# Single-residue edits to a nanobody directed at a Morganellaceae bacteriophage protein

The surface that the binder covers is a largely hydrophobic patch of strands and adjoining loops, where leucine, valine and isoleucine side chains lie beside a tyrosine and accessible backbone groups. It belongs to a bacteriophage protein from Morganellaceae, and the binder is a nanobody (VHH) of 118 residues.

Target sequence: MLVEITLSPIPNQTTSFTIGTDLIDLTLESRLGNIFATVQKNGEYLVCNRICRNLSYICRWLVFVDIEGNTDPQYTGLGSRYKLVWNDEI

Starting binder: EVQLLESGGGEVQPGGSLRLSCAASGFTVSDSFMHWYRQAPGKQREWVSTILTSGSISYAESVKGRFTISRDNAKNTLYLQMSSLRAEDTAVYYCARIEFGRNVRQVWGQGTLVTVKP

Modelled complex:
């Protein structure tokens, strides 16, 4: 099952969400037309300043999808054209 | 085995209508992000429409109001209802799926040809 992560179309944001019993903290920062992600799971860093590319996992099972083409995420399209999804494992 | 099989293409006059189907096997259509793309001769493949797992739908500006994406979960089939067809809609139409595994990739069908004759 895919879990869609709610995002706002702004250059920098921090959001938290729960996957099962895990608390995920996500920071997205826009720099020079690229988005960089920092992800914590239950306070433990999984990645720091990971560049976000279309269909390329940021960390295990978290990925941006361009639903309108094959371009890398831009902050103006966050939450609409660029969907951030977690592929929920069973 | 994952398969996407498009059908319903053909020749139609301007202003006409066609319904394309994409029969899926090896996965559940409603659990996937499903897309329609098209490729006209000599052009790059272009996005047409998307339906998300949530049921949220989006369309390219060039087809809004004329094309409708839908799915039939019982038949595991994606549809594209095309109306008010124009010469510029002539293309091979592909359905596509984002496959989530160890790698994320876009999986394509073989395509179905739509020809809008002047």
């Amino acid at each position: 099952m895919l879990v869609e992560i709610t995002l706002s179309p702004i250059p920098n944001q921090t959001t938290s969400f729960t996957i099962g019993t895990d608390l995920i903290d996500l920071t997205l920062e826009s720099r020079l037309g690229n988005i960089f992600a920092t992800v914590q799971k239950n306070g433990e860093y999984l990645v720091c300043n990971r560049i976000c590319r279309n269909l390329s996992y940021i960390c295990r099972w978290l990925v941006f999808v361009d639903i309108e083409g094959n371009t890398d995420p831009q902050y103006t399209g966050l939450g609409s054209r660029y969907k951030l999804v977690w592929n929920d494992e069973i | 085995e994952v398969q996407l099989l498009e059908s319903g293409g053909g020749e139609v006059q301007p202003g006409g209508s066609l319904r394309l189907s994409c029969a899926a096997s090896g996965f559940t259509v409603s659990d996937s992000f499903m897309h329609w793309y098209r490729q006209a001769p000599g052009k790059q493949r272009e996005w047409v429409s998307t339906i998300l797992t949530s049921g949220s739908i989006s369309y390219a500006e060039s087809v809004k109001g004329r094309f409708t994406i839908s799915r039939d979960n019982a038949k595991n089939t994606l549809y594209l209802q095309m109306s008010s067809l124009r010469a510029e809609d002539t293309a091979v139409y592909y359905c596509a799926r984002i496959e989530f595994g160890r790698n994320v990739r876009q999986v394509w069908g073989q395509g179905t040809l739509v020809t809008v004759k002047p």

Numbering is sequential along each chain and follows no antibody scheme. At the start, binder Phe33 in CDR1 and Phe100 in CDR3 share the target's Leu2, Val65 and Val85. Binder His35, Trp47 and Thr50 gather around target Ile67, while binder Ile98, Gly101 and Val104 cover the region of target Leu55 and Tyr57.

All structures and binding outcomes here are computed, with no measured affinity behind them. Each variant is made from the best design so far, the incumbent, and compared with it.

(1) With p.Val104Tyr, the nanobody is likely a far poorer binder than the incumbent. The original CDR3 valine rests against target Leu55, Tyr57 and Val63, whereas the tyrosine variant cannot be placed reliably on the target. A large phenolic side chain probably exceeds the space available, and valine stays.

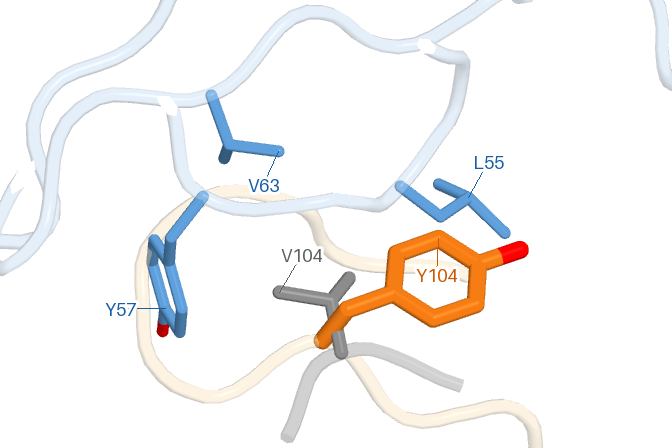
The p.Val104Tyr variant is laid onto the earlier design's pose, with the old side chain in gray, the new one in orange and target Leu55, Tyr57 and Val63 in blue. These views use one predicted model apiece and draw its polar contacts as dashes; the discussion ignores those that don't recur across predictions.

(2) Variant p.Thr53Ala shows essentially no change in predicted affinity. This CDR2 threonine only grazes target Leu2, and alanine lies just as loosely by target Glu4. Binder Trp47 also loses its packing against target Ile67, at no evident cost. The threonine side chain appears to contribute little, and the edit is not carried forward.

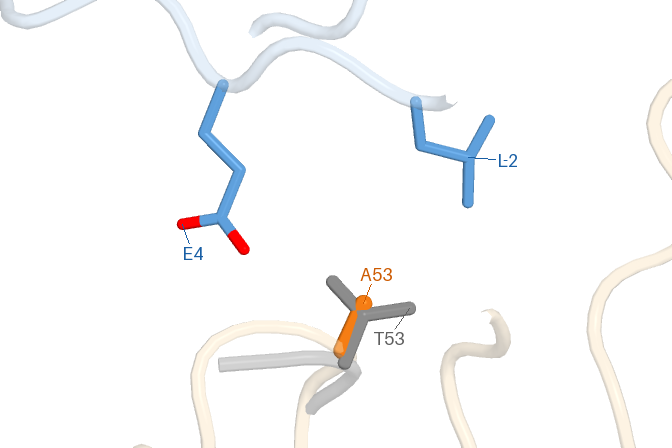
The edit p.Thr53Ala is shown with target Leu2 and Glu4.

(3) Introducing p.Phe33Met into the binder lowers its predicted affinity. Phenylalanine spans target Leu2, Val65, Ile67 and Val85, but methionine reaches only Val65. Other binder residues suffer too: Thr50 loses its hydrogen bond to the target Ile67 backbone, Ile98 its contact with target Leu55, and Phe100 its contact with target Val65. A flexible chain seems a poor substitute for a broad, rigid ring, so the incumbent stands.

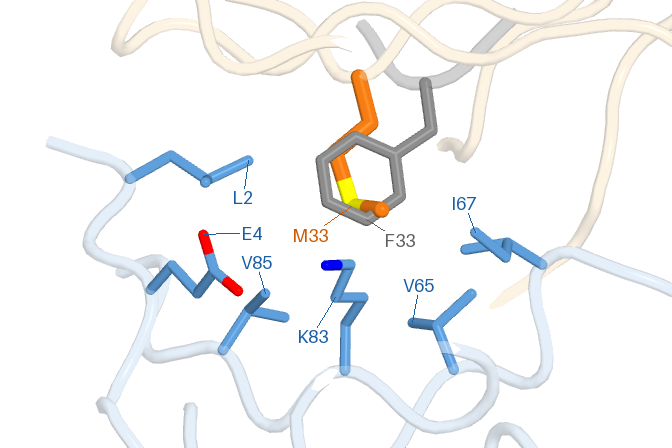
The edit p.Phe33Met is shown among target Leu2, Glu4, Val65, Ile67, Lys83 and Val85.

(4) The binder bearing p.Ser54Arg is expected to stick to the target about as well as the incumbent. Serine in CDR2 lies at the edge of contact with target Glu4. Arginine could in principle pair with that carboxylate, but it forms no persistent interaction with the target, and serine is retained.

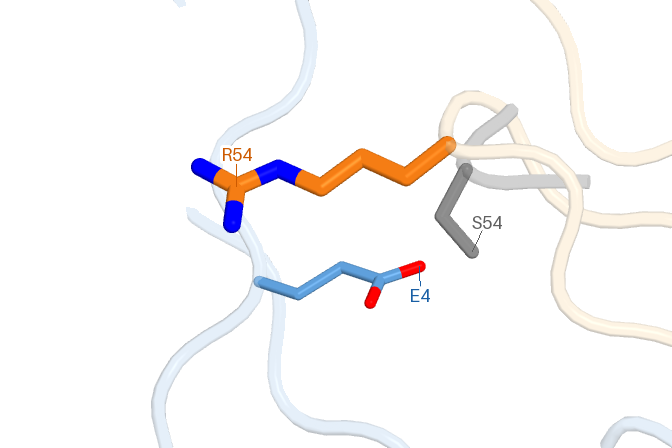
The edit p.Ser54Arg is shown with target Glu4.

(5) With p.Phe33Tyr, the nanobody is likely a better binder than the incumbent. The ring keeps its contacts with target Leu2, Val65, Ile67 and Val85, and the residue gains a hydrogen bond to Glu4, on a target strand. Tyrosine plausibly suits this site because it covers the nonpolar surface while offering a hydroxyl to the neighbouring acid. Although binder Trp47 loses its packing against target Ile67, this variant becomes the incumbent.

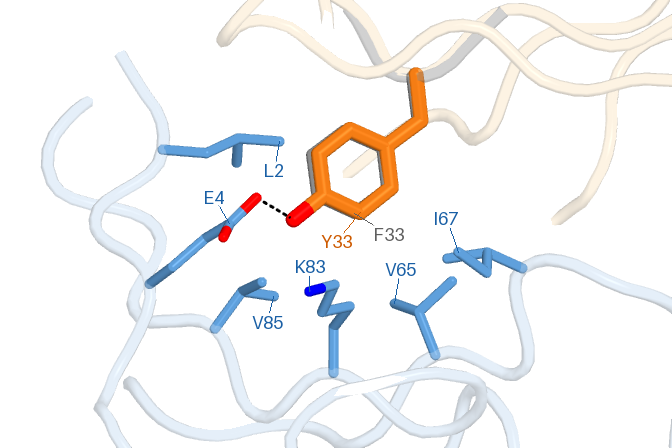
The edit p.Phe33Tyr is shown among target Leu2, Glu4, Val65, Ile67, Lys83 and Val85.

(6) Variant p.Phe100Leu shows a large loss in predicted affinity. The CDR3 phenylalanine lies across target Leu2, Val63, Val65, Val85 and Asn87. Leucine keeps Leu2 and Asn87, and its backbone forms a hydrogen bond to the latter, but it no longer reaches the strand valines. The new bond evidently does not make up for the lost hydrophobic coverage, and phenylalanine stays.

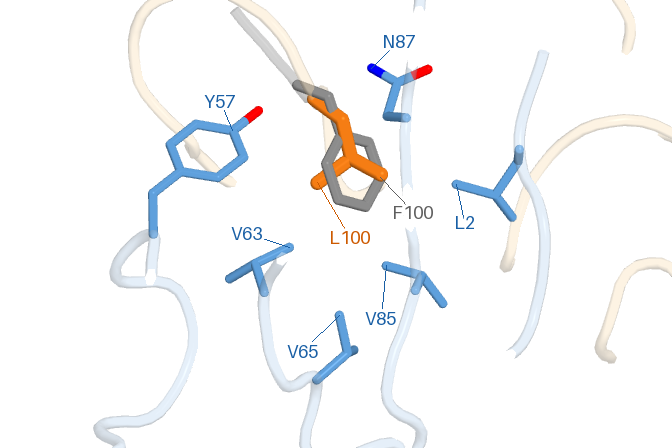
The edit p.Phe100Leu is shown with target Leu2, Tyr57, Val63, Val65, Val85 and Asn87.

(7) Introducing p.Thr50Trp into the binder sharply lowers its computed affinity. The CDR2 threonine forms a hydrogen bond to the backbone of target Ile67, which tryptophan exchanges for packing against the same residue. Binder Trp47 also loses its bond to that backbone, while binder Tyr33 and Leu52 lose contact with target Val65 and Ile67, respectively. The bulky indole probably disturbs a closely fitted polar arrangement, and the edit is discarded.

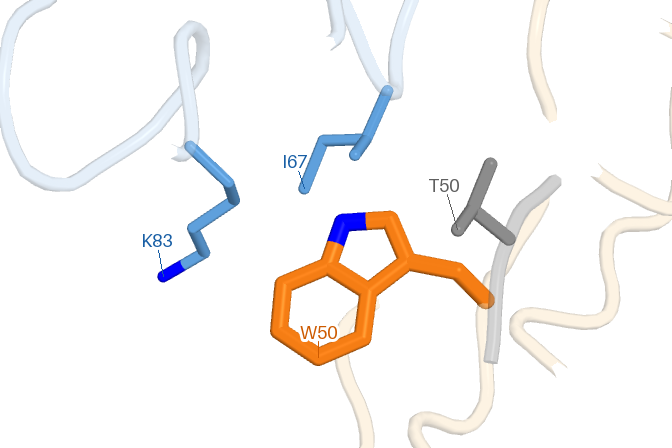
The edit p.Thr50Trp is shown with target Ile67 and Lys83.

(8) The binder bearing p.Gly101Asp is predicted to hold the target about as well as the incumbent. This CDR3 position bonds to target Tyr57 through its own backbone, and aspartate preserves the bond. Neighbouring binder Phe100 gains contact with target Tyr57 while losing Val65 and Val85. The rearrangement brings no net advantage, so glycine remains.

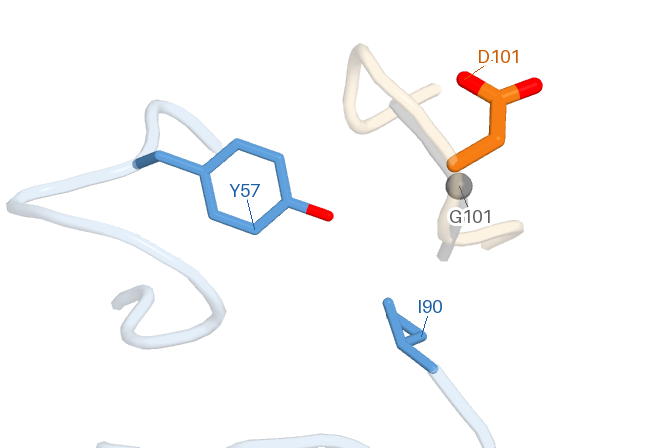
The edit p.Gly101Asp is shown with target Tyr57 and Ile90.

(9) With p.Tyr33His, the nanobody is likely a much poorer binder than the incumbent. Tyrosine provides both hydrophobic coverage and the bond to target Glu4, whereas histidine yields no dependable model of the complex. Imidazole is smaller and more polar, which suggests that aromaticity alone is insufficient over this patch. Tyrosine is kept.

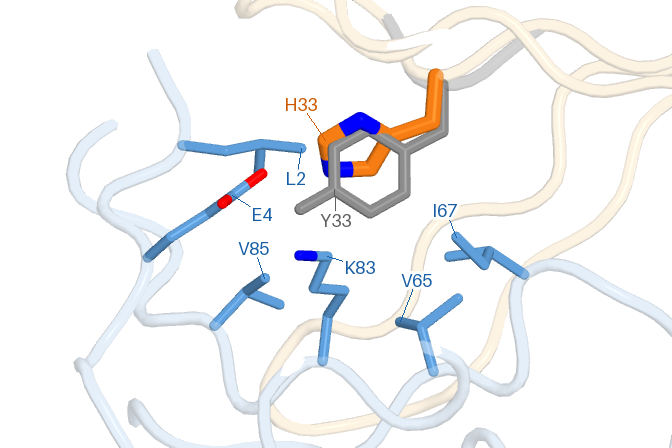
The p.Tyr33His variant is laid onto the earlier design's pose, among target Leu2, Glu4, Val65, Ile67, Lys83 and Val85.

(10) Variant p.Asp31Ser shows no appreciable change in computed affinity. Aspartate in CDR1 only brushes target Leu2, and serine has no lasting target contact. Elsewhere, binder Tyr37 gains a hydrogen bond to the backbone of target Gly69, without a discernible benefit. The incumbent is unchanged.

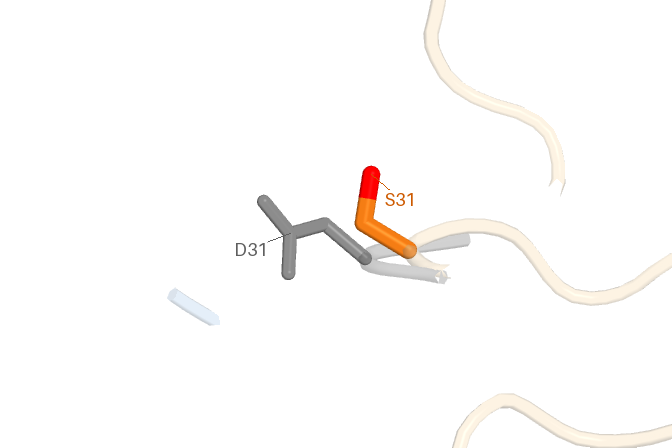
The edit p.Asp31Ser is shown, with no target residue close enough to be drawn.

(11) Introducing p.Asp31Glu into the binder keeps its predicted affinity about the same. Glutamate preserves the charge on a longer chain, but gives up the marginal contact with target Leu2 and finds no stable partner. Since neither removing nor extending the acid matters much, position 31 appears to lie outside the working interface. Aspartate stays.

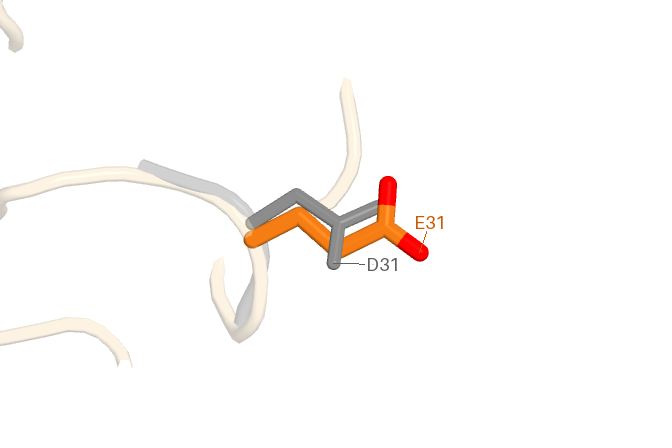
The edit p.Asp31Glu is shown, again with no target residue near enough to appear.

(12) The binder bearing p.Phe100His is expected to stick to the target far worse than the incumbent. Phenylalanine covers target Val63, Val65 and Val85 along with Leu2 and Asn87, but with histidine the binding arrangement is too uncertain to assign contacts. A polar ring is presumably costly to bury against valine side chains, which offer it no hydrogen bonds. The edit is dropped.

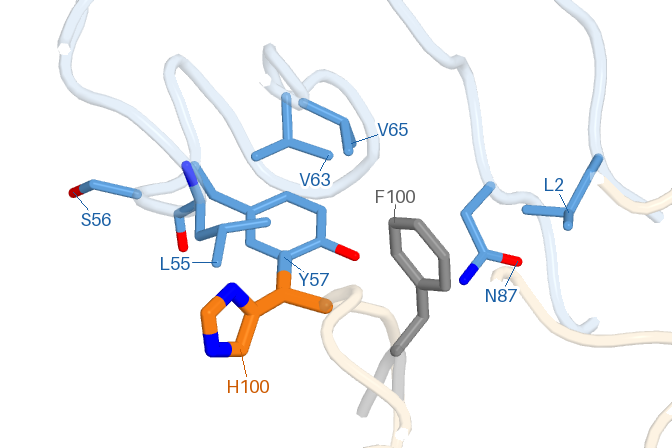
The edit p.Phe100His is shown with target Leu2, Leu55, Ser56, Tyr57, Val63, Val65 and Asn87.

(13) With p.Tyr33Ile, the nanobody is likely a far poorer binder than the incumbent. Isoleucine retains only target Leu2, losing Val65, Ile67, Val85 and the bond to Glu4. Around it, binder Trp47 and Thr50 gain packing against target Ile67, binder Leu52 moves from target Ile67 to Lys83, and binder Phe100 loses target Val65. A branched aliphatic group apparently lacks the ring's reach, and these adjustments do not compensate. Tyrosine remains.

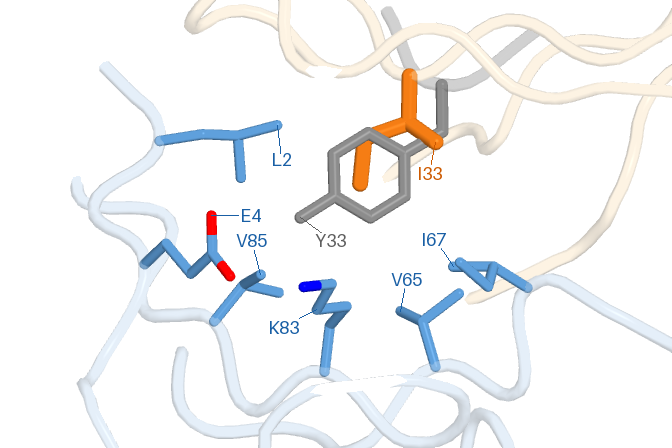
The edit p.Tyr33Ile is shown among target Leu2, Glu4, Val65, Ile67, Lys83 and Val85.

(14) Variant p.Tyr33Pro shows a large loss in modelled affinity. No trustworthy placement on the target emerges. Proline has neither the aromatic surface that covers target Leu2, Val65, Ile67 and Val85 nor a hydroxyl for Glu4, and its constrained backbone may also distort CDR1. The incumbent stands.

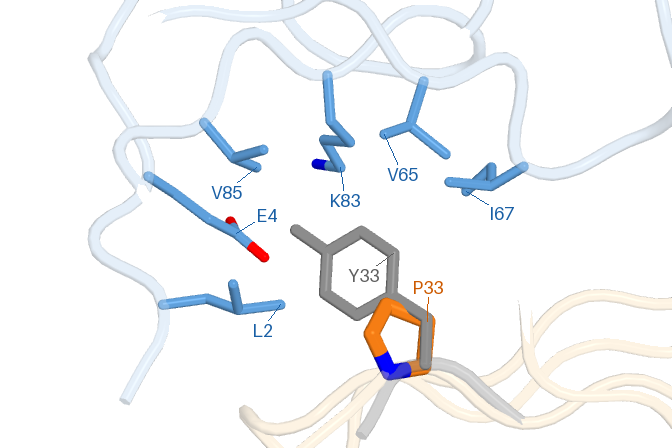
The p.Tyr33Pro variant is laid onto the earlier design's pose, among target Leu2, Glu4, Val65, Ile67, Lys83 and Val85.

(15) Introducing p.Val104Glu into the binder greatly lowers its predicted affinity. Valine fits against target Leu55, Tyr57 and Val63, whereas the glutamate variant has no well-defined bound arrangement. The likely difficulty is stripping water from a carboxylate in a mostly nonpolar site, perhaps compounded by the longer chain. The edit is not retained.

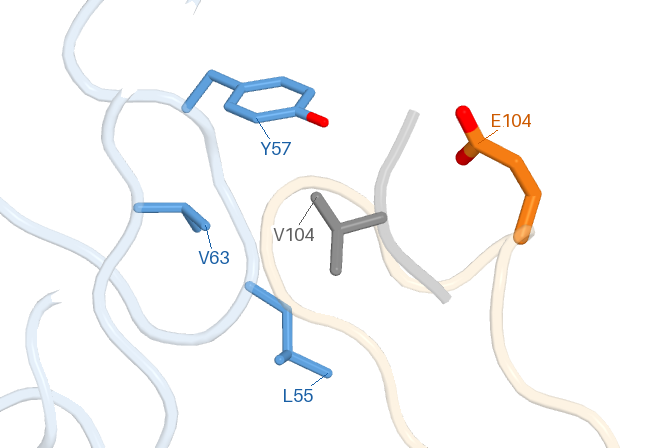
The p.Val104Glu variant is laid onto the earlier design's pose, beside target Leu55, Tyr57 and Val63.

(16) The binder bearing p.Gly101Tyr is predicted to hold the target less well than the incumbent. The backbone hydrogen bond to target Tyr57 survives, so the contacts do not explain the decline. Because aspartate is tolerated here, the bulk of the ring is a more plausible cause than a strict need for glycine. The incumbent is kept.

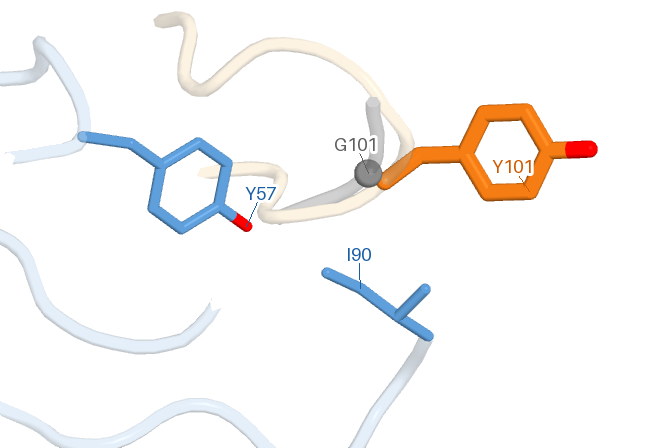
The edit p.Gly101Tyr is shown with target Tyr57 and Ile90.

(17) With p.Val104Pro, the nanobody is likely a better binder than the incumbent. Proline stays against target Leu55 and Tyr57 but gives up Val63, so added contact does not account for the gain. Unlike tyrosine or glutamate, it is compact and nonpolar, and its ring may hold CDR3 in a conformation suited to binding. This variant, which also carries Tyr33, becomes the incumbent.

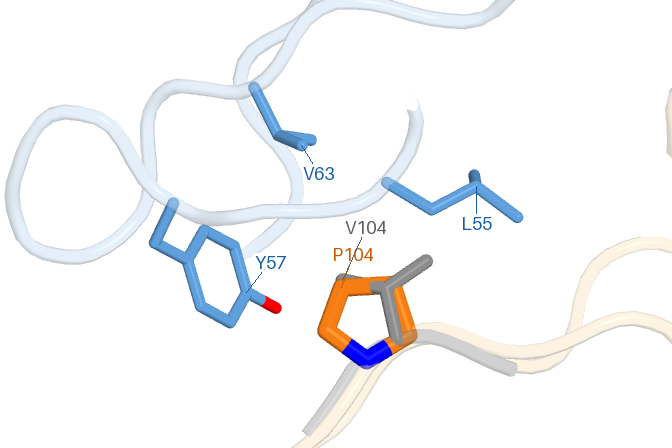
The edit p.Val104Pro is shown with target Leu55, Tyr57 and Val63.

(18) Variant p.Ser58Thr shows a gain in predicted affinity. The CDR2 serine makes only glancing contact with target Ile67 and Glu68, and threonine only with Glu68. Elsewhere, binder His35 gains a hydrogen bond to the target Ile67 backbone. The benefit may therefore be indirect, with the branched side chain subtly altering how the binder meets this loop. The edit is carried forward.

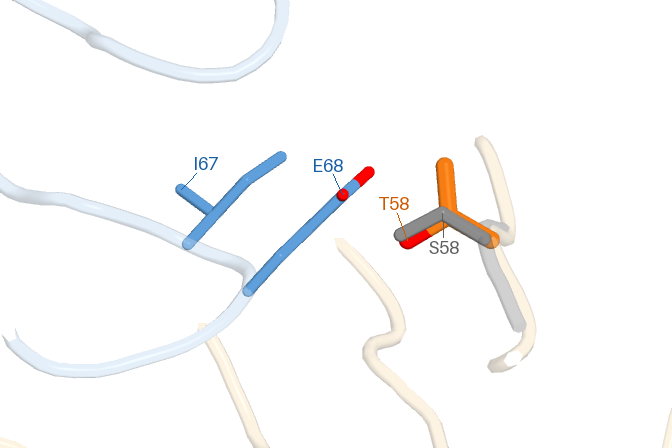
The edit p.Ser58Thr is shown with target Ile67 and Glu68.

The best design overall combines p.Phe33Tyr, p.Ser58Thr and p.Val104Pro. It is predicted to bind far better than the starting nanobody, and its interface is modelled with confidence.

Final binder: EVQLLESGGGEVQPGGSLRLSCAASGFTVSDSYMHWYRQAPGKQREWVSTILTSGSITYAESVKGRFTISRDNAKNTLYLQMSSLRAEDTAVYYCARIEFGRNPRQVWGQGTLVTVKP

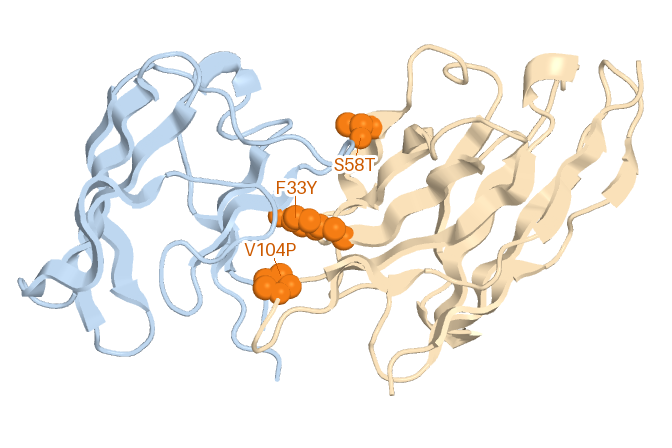
The whole final complex is shown with the target in pale blue, the binder in pale orange and the side chains that differ from the start as orange spheres.

The predictions favor a binder that lays broad aromatic rings across the target's hydrophobic patch. At binder position 33, tyrosine does best among the residues tried, covering target Leu2, Ile67, Lys83 and Val85 in the final model while bonding to Glu4. At position 100, phenylalanine covers target Val63, Val65 and Val85. Position 104 is best served by a compact nonpolar residue against target Leu55 and Tyr57, with proline ahead of valine.

Polar contacts frame this core. Binder His35, Trp47 and Thr50 bond to the backbone of target Ile67, and threonine is preferred to serine at nearby binder position 58. In the final CDR3, the Gly101 backbone bonds to target Tyr57 and Glu89, Arg97 forms a salt bridge with target Glu89, and Ile98 lies against target Leu55 and Val65. No variant tests binder positions 35, 47, 97 or 98 directly.

The predictions argue against aliphatic residues or histidine at binder positions 33 and 100, a large ring or an acid at 104, and bulky aromatics at 50 and 101. The edits tried at the peripheral positions 31, 53 and 54 make little difference to expected binding.